# Tuning a minibinder against a heptose bisphosphate phosphatase

A lysine juts from a helix beside an exposed strand on D,D-heptose 1,7-bisphosphate phosphatase from Acidithrix. That lysine, the strand and a nearby leucine-rich helix formed the site for a 67-residue minibinder. Every structure and binding outcome here was computed, and none was measured.

Target sequence: MRAIFLDRDGVLIDNVVRSDQTVGSPRSRADVIINPLSVQFVESLRQLSYSVVVVTNQPDIARHLLSLNELLGINSLIANRIPGIESIATCIHDKDDGCTCRKPLPGMLTKAAKRLGIDLNQSWMIGDRSSDIEAGAACGVRSICVPSLLSHSRPRRTCESHYPHFQADDLIDALRIITANSI

Starting binder: MRPVLEEIDGKGKMPEEVKKILDEYDEDDPEEYDDKVNEYFEKYLPEDVKNIRFKILDKNTLLGIAE

Predicted structure:
Amino acid sequence: MRAIFLDRDGVLIDNVVRSDQTVGSPRSRADVIINPLSVQFVESLRQLSYSVVVVTNQPDIARHLLSLNELLGINSLIANRIPGIESIATCIHDKDDGCTCRKPLPGMLTKAAKRLGIDLNQSWMIGDRSSDIEAGAACGVRSICVPSLLSHSRPRRTCESHYPHFQADDLIDALRIITANSI
Amino acid sequence: MRPVLEEIDGKGKMPEEVKKILDEYDEDDPEEYDDKVNEYFEKYLPEDVKNIRFKILDKNTLLGIAE
């Protein structure tokens, strides 16, 4: 089985630009803005026989800025709006918690692969941040960067990494890259 | 269409009641501990996520299965 690993925030939904100009994850269901390309993108991946696995860092839980109830509600809303998602893996640690799951560590990818029988060598990681590229590189998954989607703002290219990766302009371009480079 | 699975990794950042259950988790008798976790979330989950059944994967990780 082969998979597409997707970042949640900035890829399938917008990141939130806050009043102090910081950028972060939605903290309530009301903040969620679905990428209009997500439904067709995930459907196209399923038609190409990819399992679609979301992998997301949600440190706002550890920071007490997001309740587990709201996190589950946000993920449920996304899964209902975007049919074809196989799994959502969520790390609720902060960067200094010493976990193995928070990107750029590969733990969410490798654990999902073991549980679902995913061949990482035939799989891709799509994200908007260098930590997504690095998580893929750490477990042999090829990566595509897309510009980060921002609430009520133009997308912003934020992905920088010395590890090999592709740059795509959006999810349509990411699909083109996947189809051109899959064996 | 397959059910959506939610995998939550981060015992140390979970609600205190869930952390207690995971701290006492016995891999040889997981069903008792799965039941305790689900009783907690059934009490506190919003209506839009009440169709999720949790299993403990390990002392740090919950697997949520959409029904």
């Amino acid at each position: 089985m082969r998979a597409i690993f997707l970042d949640r925030d900035g890829v399938l939904i917008d990141n939130v630009v806050r009043s102090d100009q910081t950028v972060g994850s939605p903290r309530s269901r009301a903040d969620v803005i679905i990428n209009p390309l997500s439904v067709q993108f995930v459907e196209s991946l399923r038609q190409l026989s990819y399992s679609v696995v979301v992998v997301t860092n949600q440190p706002d839980i550890a920071r007490h800025l997001l309740s587990l109830n709201e996190l589950l509600g946000i993920n449920s809303l996304i899964a209902n709006r975007i049919p074809g998602i196989e799994s959502i893996a969520t790390c609720i640690h902060d960067k200094d918690d010493g976990c193995t799951c928070r990107k750029p560590l590969p733990g969410m990818l490798t654990k999902a692969a073991k549980r679902l029988g995913i061949d990482l060598n035939q799989s891709w990681m799509i994200g908007d941040r260098s930590s997504d590229i690095e998580a893929g590189a750490a477990c042999g998954v090829r990566s595509i960067c897309v510009p980060s989607l921002l609430s009520h703002s133009r997308p912003r290219r934020t992905c920088e990494s010395h590890y090999p990766h592709f740059q795509a302009d959006d999810l349509i371009d990411a699909l083109r890259i996947i189809t051109a480079n899959s064996i | 269409m397959r059910p959506v699975l939610e995998e939550i990794d981060g015992k140390g950042k979970m609600p205190e009641e869930v952390k207690k259950i995971l701290d006492e988790y016995d891999e040889d008798d997981p069903e008792e501990y799965d039941d305790k976790v689900n009783e907690y979330f059934e009490k506190y989950l919003p209506e839009d996520v009440k169709n999720i059944r949790f299993k403990i994967l390990d002392k740090n990780t919950l697997l949520g299965i959409a029904e």

In the starting model, the binder's first strand paired with the target's backbone from Glu86 to Ile92. On one side, the binder's Glu7, Asp9 and Asp58 met the target's Lys111 and Arg115. On the other, its Ile8, Phe41, Val49 and Phe54 gathered around the target's Leu72. Each mutant was built on the running best and compared with it.

1. E7R+K13L decreased predicted affinity relative to the starting design. The binder's Glu7 had formed a salt bridge with the target's Arg115, and its Lys13 another with the target's Asp97. The swaps removed both pairings and put a positive charge where it would face a basic patch. The mutant had no reliable pose, so its contacts could not be read, and it was dropped.

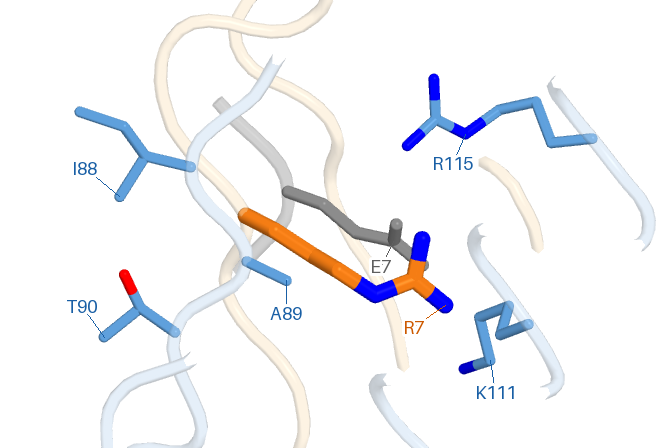
E7R laid onto the earlier design's pose near Lys111 and Arg115, with the old side chain gray, the new one orange and target residues blue. Here and below, any dashes link polar atoms that lie close in one sampled model; the description keeps to bonds found in a majority of the models.

2. With M1R+R2Y, the model gave steady binding, and the starting design stayed. The binder's Arg2 had sat near the like-charged Arg46 of the target, but removing that pairing brought no net gain. Neither new residue kept a lasting hold on the target, and the binder took a different pose.

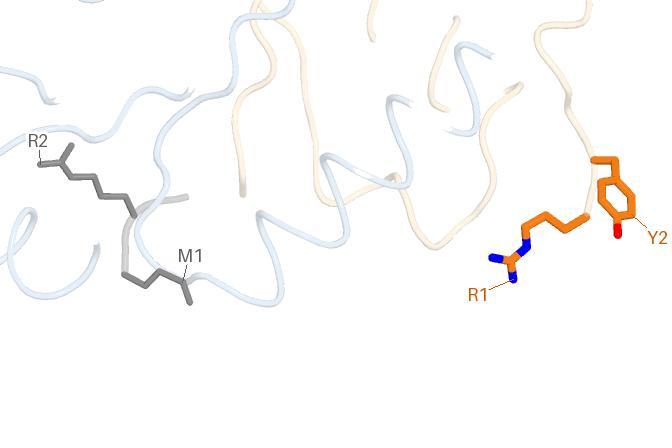
M1R+R2Y, with the old binder laid onto the new pose and no target residue close enough to draw.

3. Under E6Q+V49I, predicted binding went up. The binder's Glu6 had only grazed the target, whereas Gln6 hydrogen-bonded to Asn75, Ser76 and the backbone of Leu72. An amide can donate hydrogen bonds as well as accept them, which probably suited this uncharged pocket. Ile49 kept valine's contact with the target's Leu72 and also reached Gly73. Either swap could have helped, and both were carried forward.

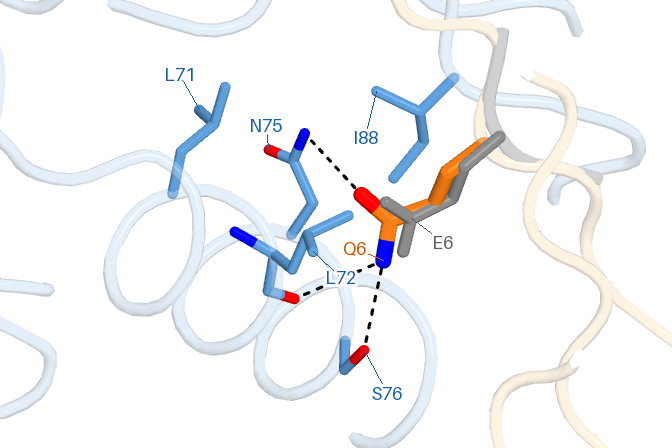
E6Q beside the target's Leu72, Asn75 and Ser76.

4. The binder bearing D9E+A66I was predicted to engage the target far more tightly than the running best. Like the aspartate before it, Glu9 bonded to the backbone of the target's Thr90 and Ile92, touched Cys101 and formed a salt bridge with Lys111. Ile66 rested against the target's Ser76, where alanine had made no lasting contact. The added surface or a more comfortable salt bridge may have helped, though the contacts hardly explained so large a gain. Both swaps were kept.

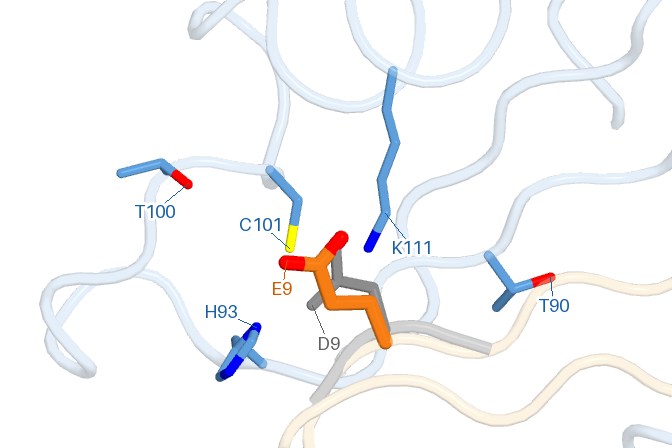
D9E among the target's Thr90, Cys101 and Lys111.

5. For E9R+L45R, the model indicated impaired binding. The binder's Arg9 kept the backbone bonds but set a positive charge beside the target's Lys111. That lysine also lost its salt bridge to the binder's Asp58 and its hydrogen bond to Thr61. Charge repulsion was a plausible cause, but Arg45 also gave up leucine's contact with the target's Asn69. Neither swap was kept.

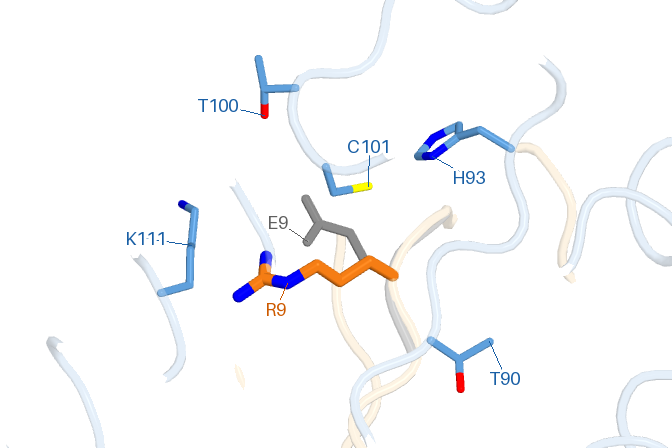
E9R near the target's Thr90, Cys101 and Lys111.

6. L5F+F41L roughly matched the running best in predicted affinity and was set aside. The binder's Phe5 did what leucine had done, pairing with the backbone of the target's Glu86 and Ile88 and leaning on Ser87. Leu41 lost phenylalanine's contact with the target's Leu72 and only brushed Leu68. The binder's Leu45 picked up Leu72, perhaps making up the difference.

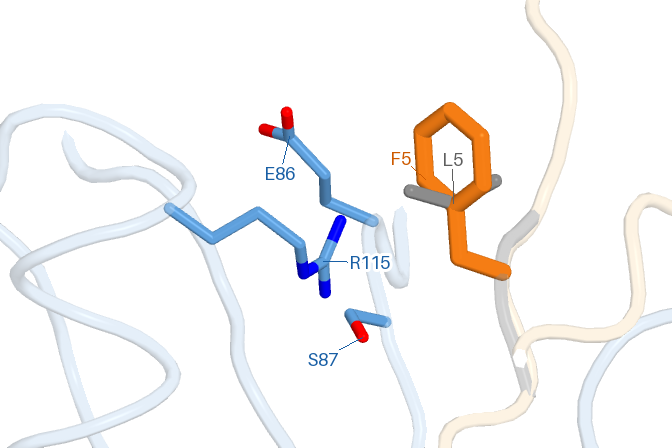
L5F beside the target's Glu86, Ser87 and Arg115.

7. Introducing L5Y gave tighter predicted binding. The binder's Tyr5 preserved the strand pairing and the Ser87 contact, and also lay against the target's Arg115. Aromatic rings often sit well against arginine, but phenylalanine had not made this contact, so tyrosine's extra reach or polar tip may have mattered. This mutant became the running best.

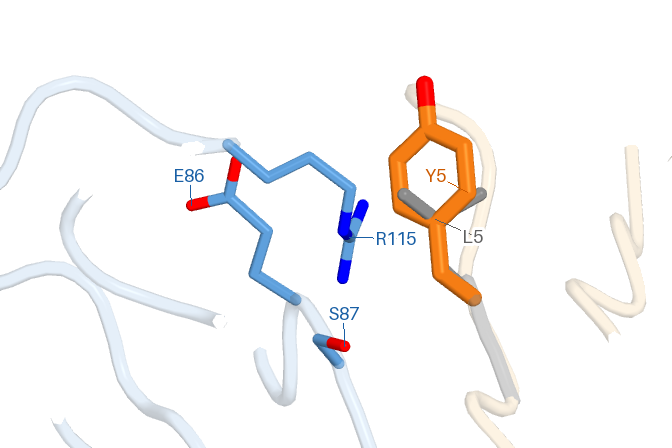
L5Y beside the target's Glu86, Ser87 and Arg115.

8. With E7G, computed binding fell sharply. The binder's Gly7 still bonded to the backbone of the target's Ile88 and Thr90, but the Arg115 salt bridge and the contacts with Ala89 and Lys111 were gone. Backbone pairing was evidently not enough here, and glycine's flexibility may also have loosened the strand. Glu7 stayed.

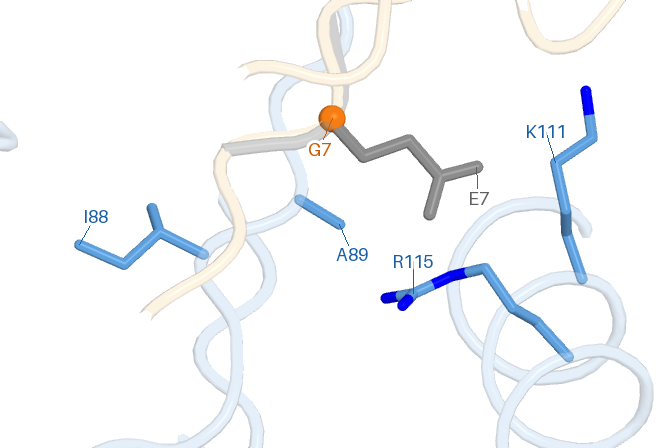
E7G opposite the target's Ala89, Lys111 and Arg115.

9. The binder carrying G10F+F41H was predicted to hold the target far less tightly. Gly10 had just skimmed the target's Ile92 and His93, while Phe10 pressed against Leu68 and Ile92. The pose shifted, and the binder lost Tyr5's backbone bond to Glu86 and Ile8's contact with Leu72. The more polar His41 also let go of the target's leucines. The new ring may have pried the strand out of place, but the swaps were not separated, and both were discarded.

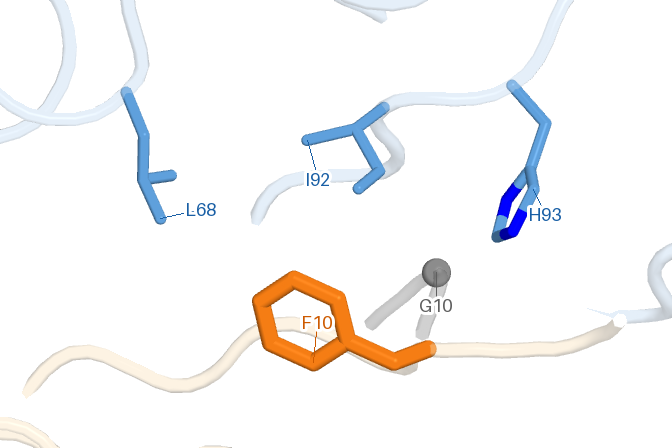
G10F near the target's Leu68, Ile92 and His93.

10. The prediction for E7K was impaired binding, so Glu7 stayed again. The binder's Lys7 retained only the backbone bonds, and Asp58 lost its salt bridge to the target's Lys111. As with glycine, losing the acid opposite Arg115 was the likely cost. The drop was smaller this time, perhaps because lysine supports a strand better.

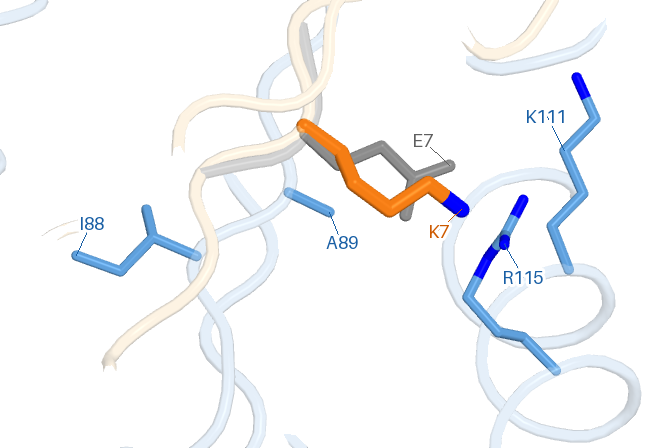
E7K opposite the target's Ala89, Lys111 and Arg115.

11. Y5L+G10A greatly decreased predicted affinity and left no dependable pose. Returning to leucine undid the swap that had brought binder position 5 against the target's Arg115. Yet earlier designs had docked well with Leu5, so suspicion fell on Ala10. That loop may need glycine's small size or backbone freedom. The mutant was dropped.

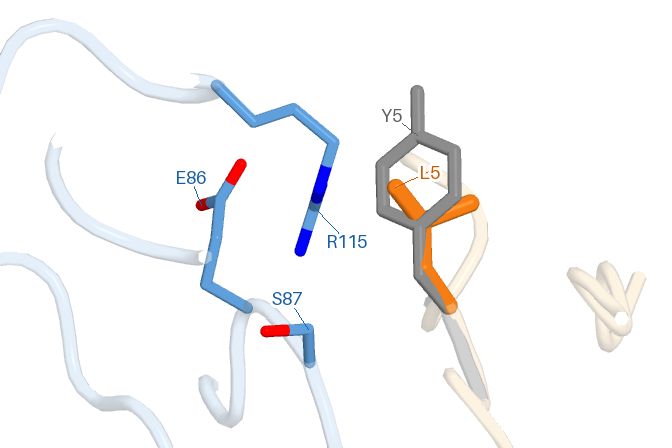
Y5L with the target's Glu86, Ser87 and Arg115.

12. With K13G, modelled binding held about steady. The binder lost Lys13's salt bridge to the target's Asp97 and its packing against Ala62 and Ile92. Meanwhile, its Met14 settled against Leu68 and Ile92, and its Glu7 gained a salt bridge to Lys111, possibly offsetting the loss. Lys13 seemed dispensable, but the running best was unchanged.

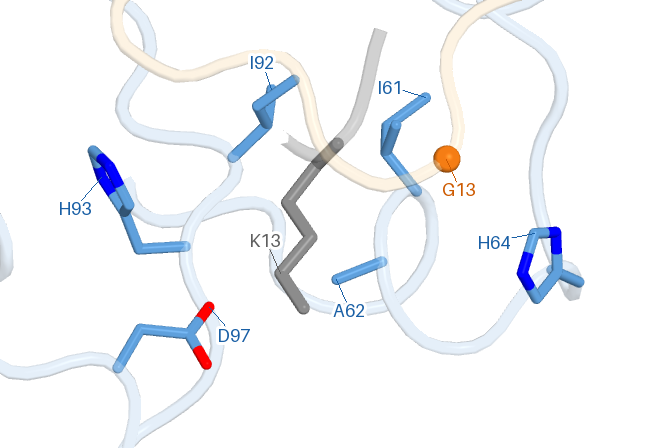
K13G near the target's Ala62, Ile92 and Asp97.

13. Under E7N+G10W, predicted binding went down steeply, and no trustworthy pose emerged. The binder's Asn7 lacked the charge that had paired with the target's Arg115, while Trp10 put the largest side chain where there had been none. Both fitted earlier losses at these positions, and neither was kept.

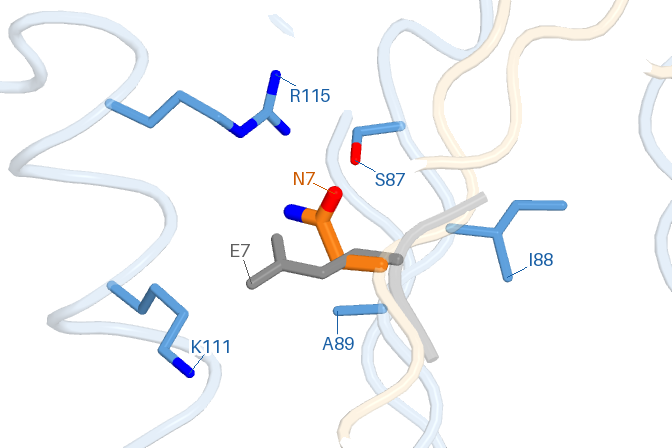
E7N with the target's Ala89, Lys111 and Arg115.

14. The binder bearing D58S was predicted to bind less tightly than the running best. Ser58 could not replace the salt bridge to the target's Lys111, and that lysine's contacts with the binder's Glu7 and Thr61 vanished too. Asp58 may have held the lysine in place for its other partners, and it was retained.

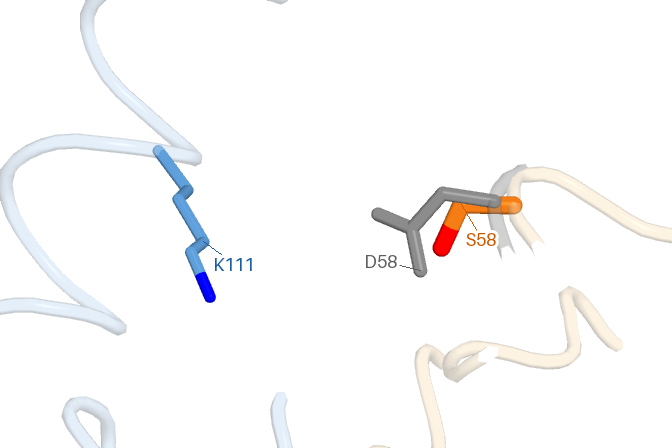
D58S beside the target's Lys111.

15. For D58Y+L63E, the model indicated severely impaired binding. The binder's Tyr58 touched the target's Lys111 but offered no countercharge, and Glu7 slipped away from Ala89 and Lys111. Leu63 had brushed the target's Arg115, whereas Glu63 formed no lasting contact despite its complementary charge. The lost salt bridge probably contributed, though the swaps were not tested apart. Both were discarded.

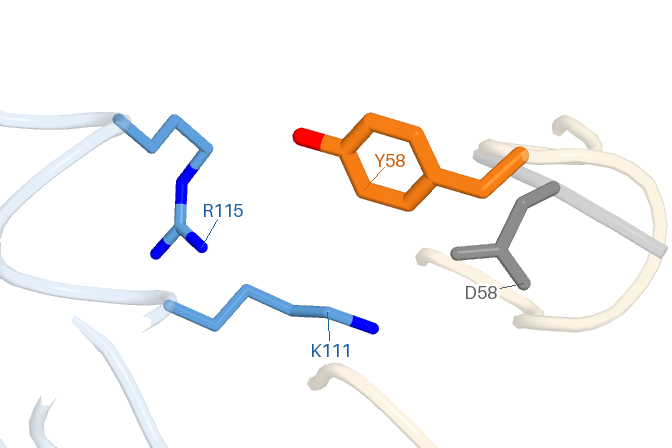
D58Y near the target's Lys111 and Arg115.

The best design overall was mutant 7, carrying L5Y+E6Q+D9E+V49I+A66I. It was predicted to bind far better than the start, with a confidently modelled interface.

Final binder: MRPVYQEIEGKGKMPEEVKKILDEYDEDDPEEYDDKVNEYFEKYLPEDIKNIRFKILDKNTLLGIIE

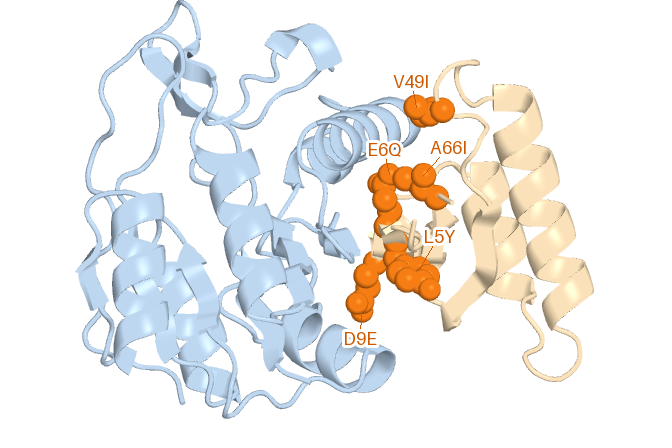
The whole final complex, with the target pale blue, the binder pale orange and side chains that differ from the start as orange spheres.

For this target, the predictions favored a binder strand at positions 5 to 9, paired with the target's backbone from Glu86 to Ile92. Facing the target's Lys111 and Arg115, they favored acids at binder positions 7, 9 and 58, plus tyrosine at 5. Single swaps supported Tyr5, Glu7 and Asp58 most directly.

Around the target's Leu72, the best model used hydrophobic side chains at binder positions 8, 41, 49, 52 and 54. Gln6 supplied hydrogen bonds to Asn75 and Ser76, and Ile66 covered Ser76, though each arrived with a second swap. Binder positions 1, 2 and 13 looked forgiving.

The predictions argued against removing the acids or placing positive charge opposite the basic patch. They also favored leaving Gly10 alone: every mutant that replaced it fared far worse, although each carried another swap as well.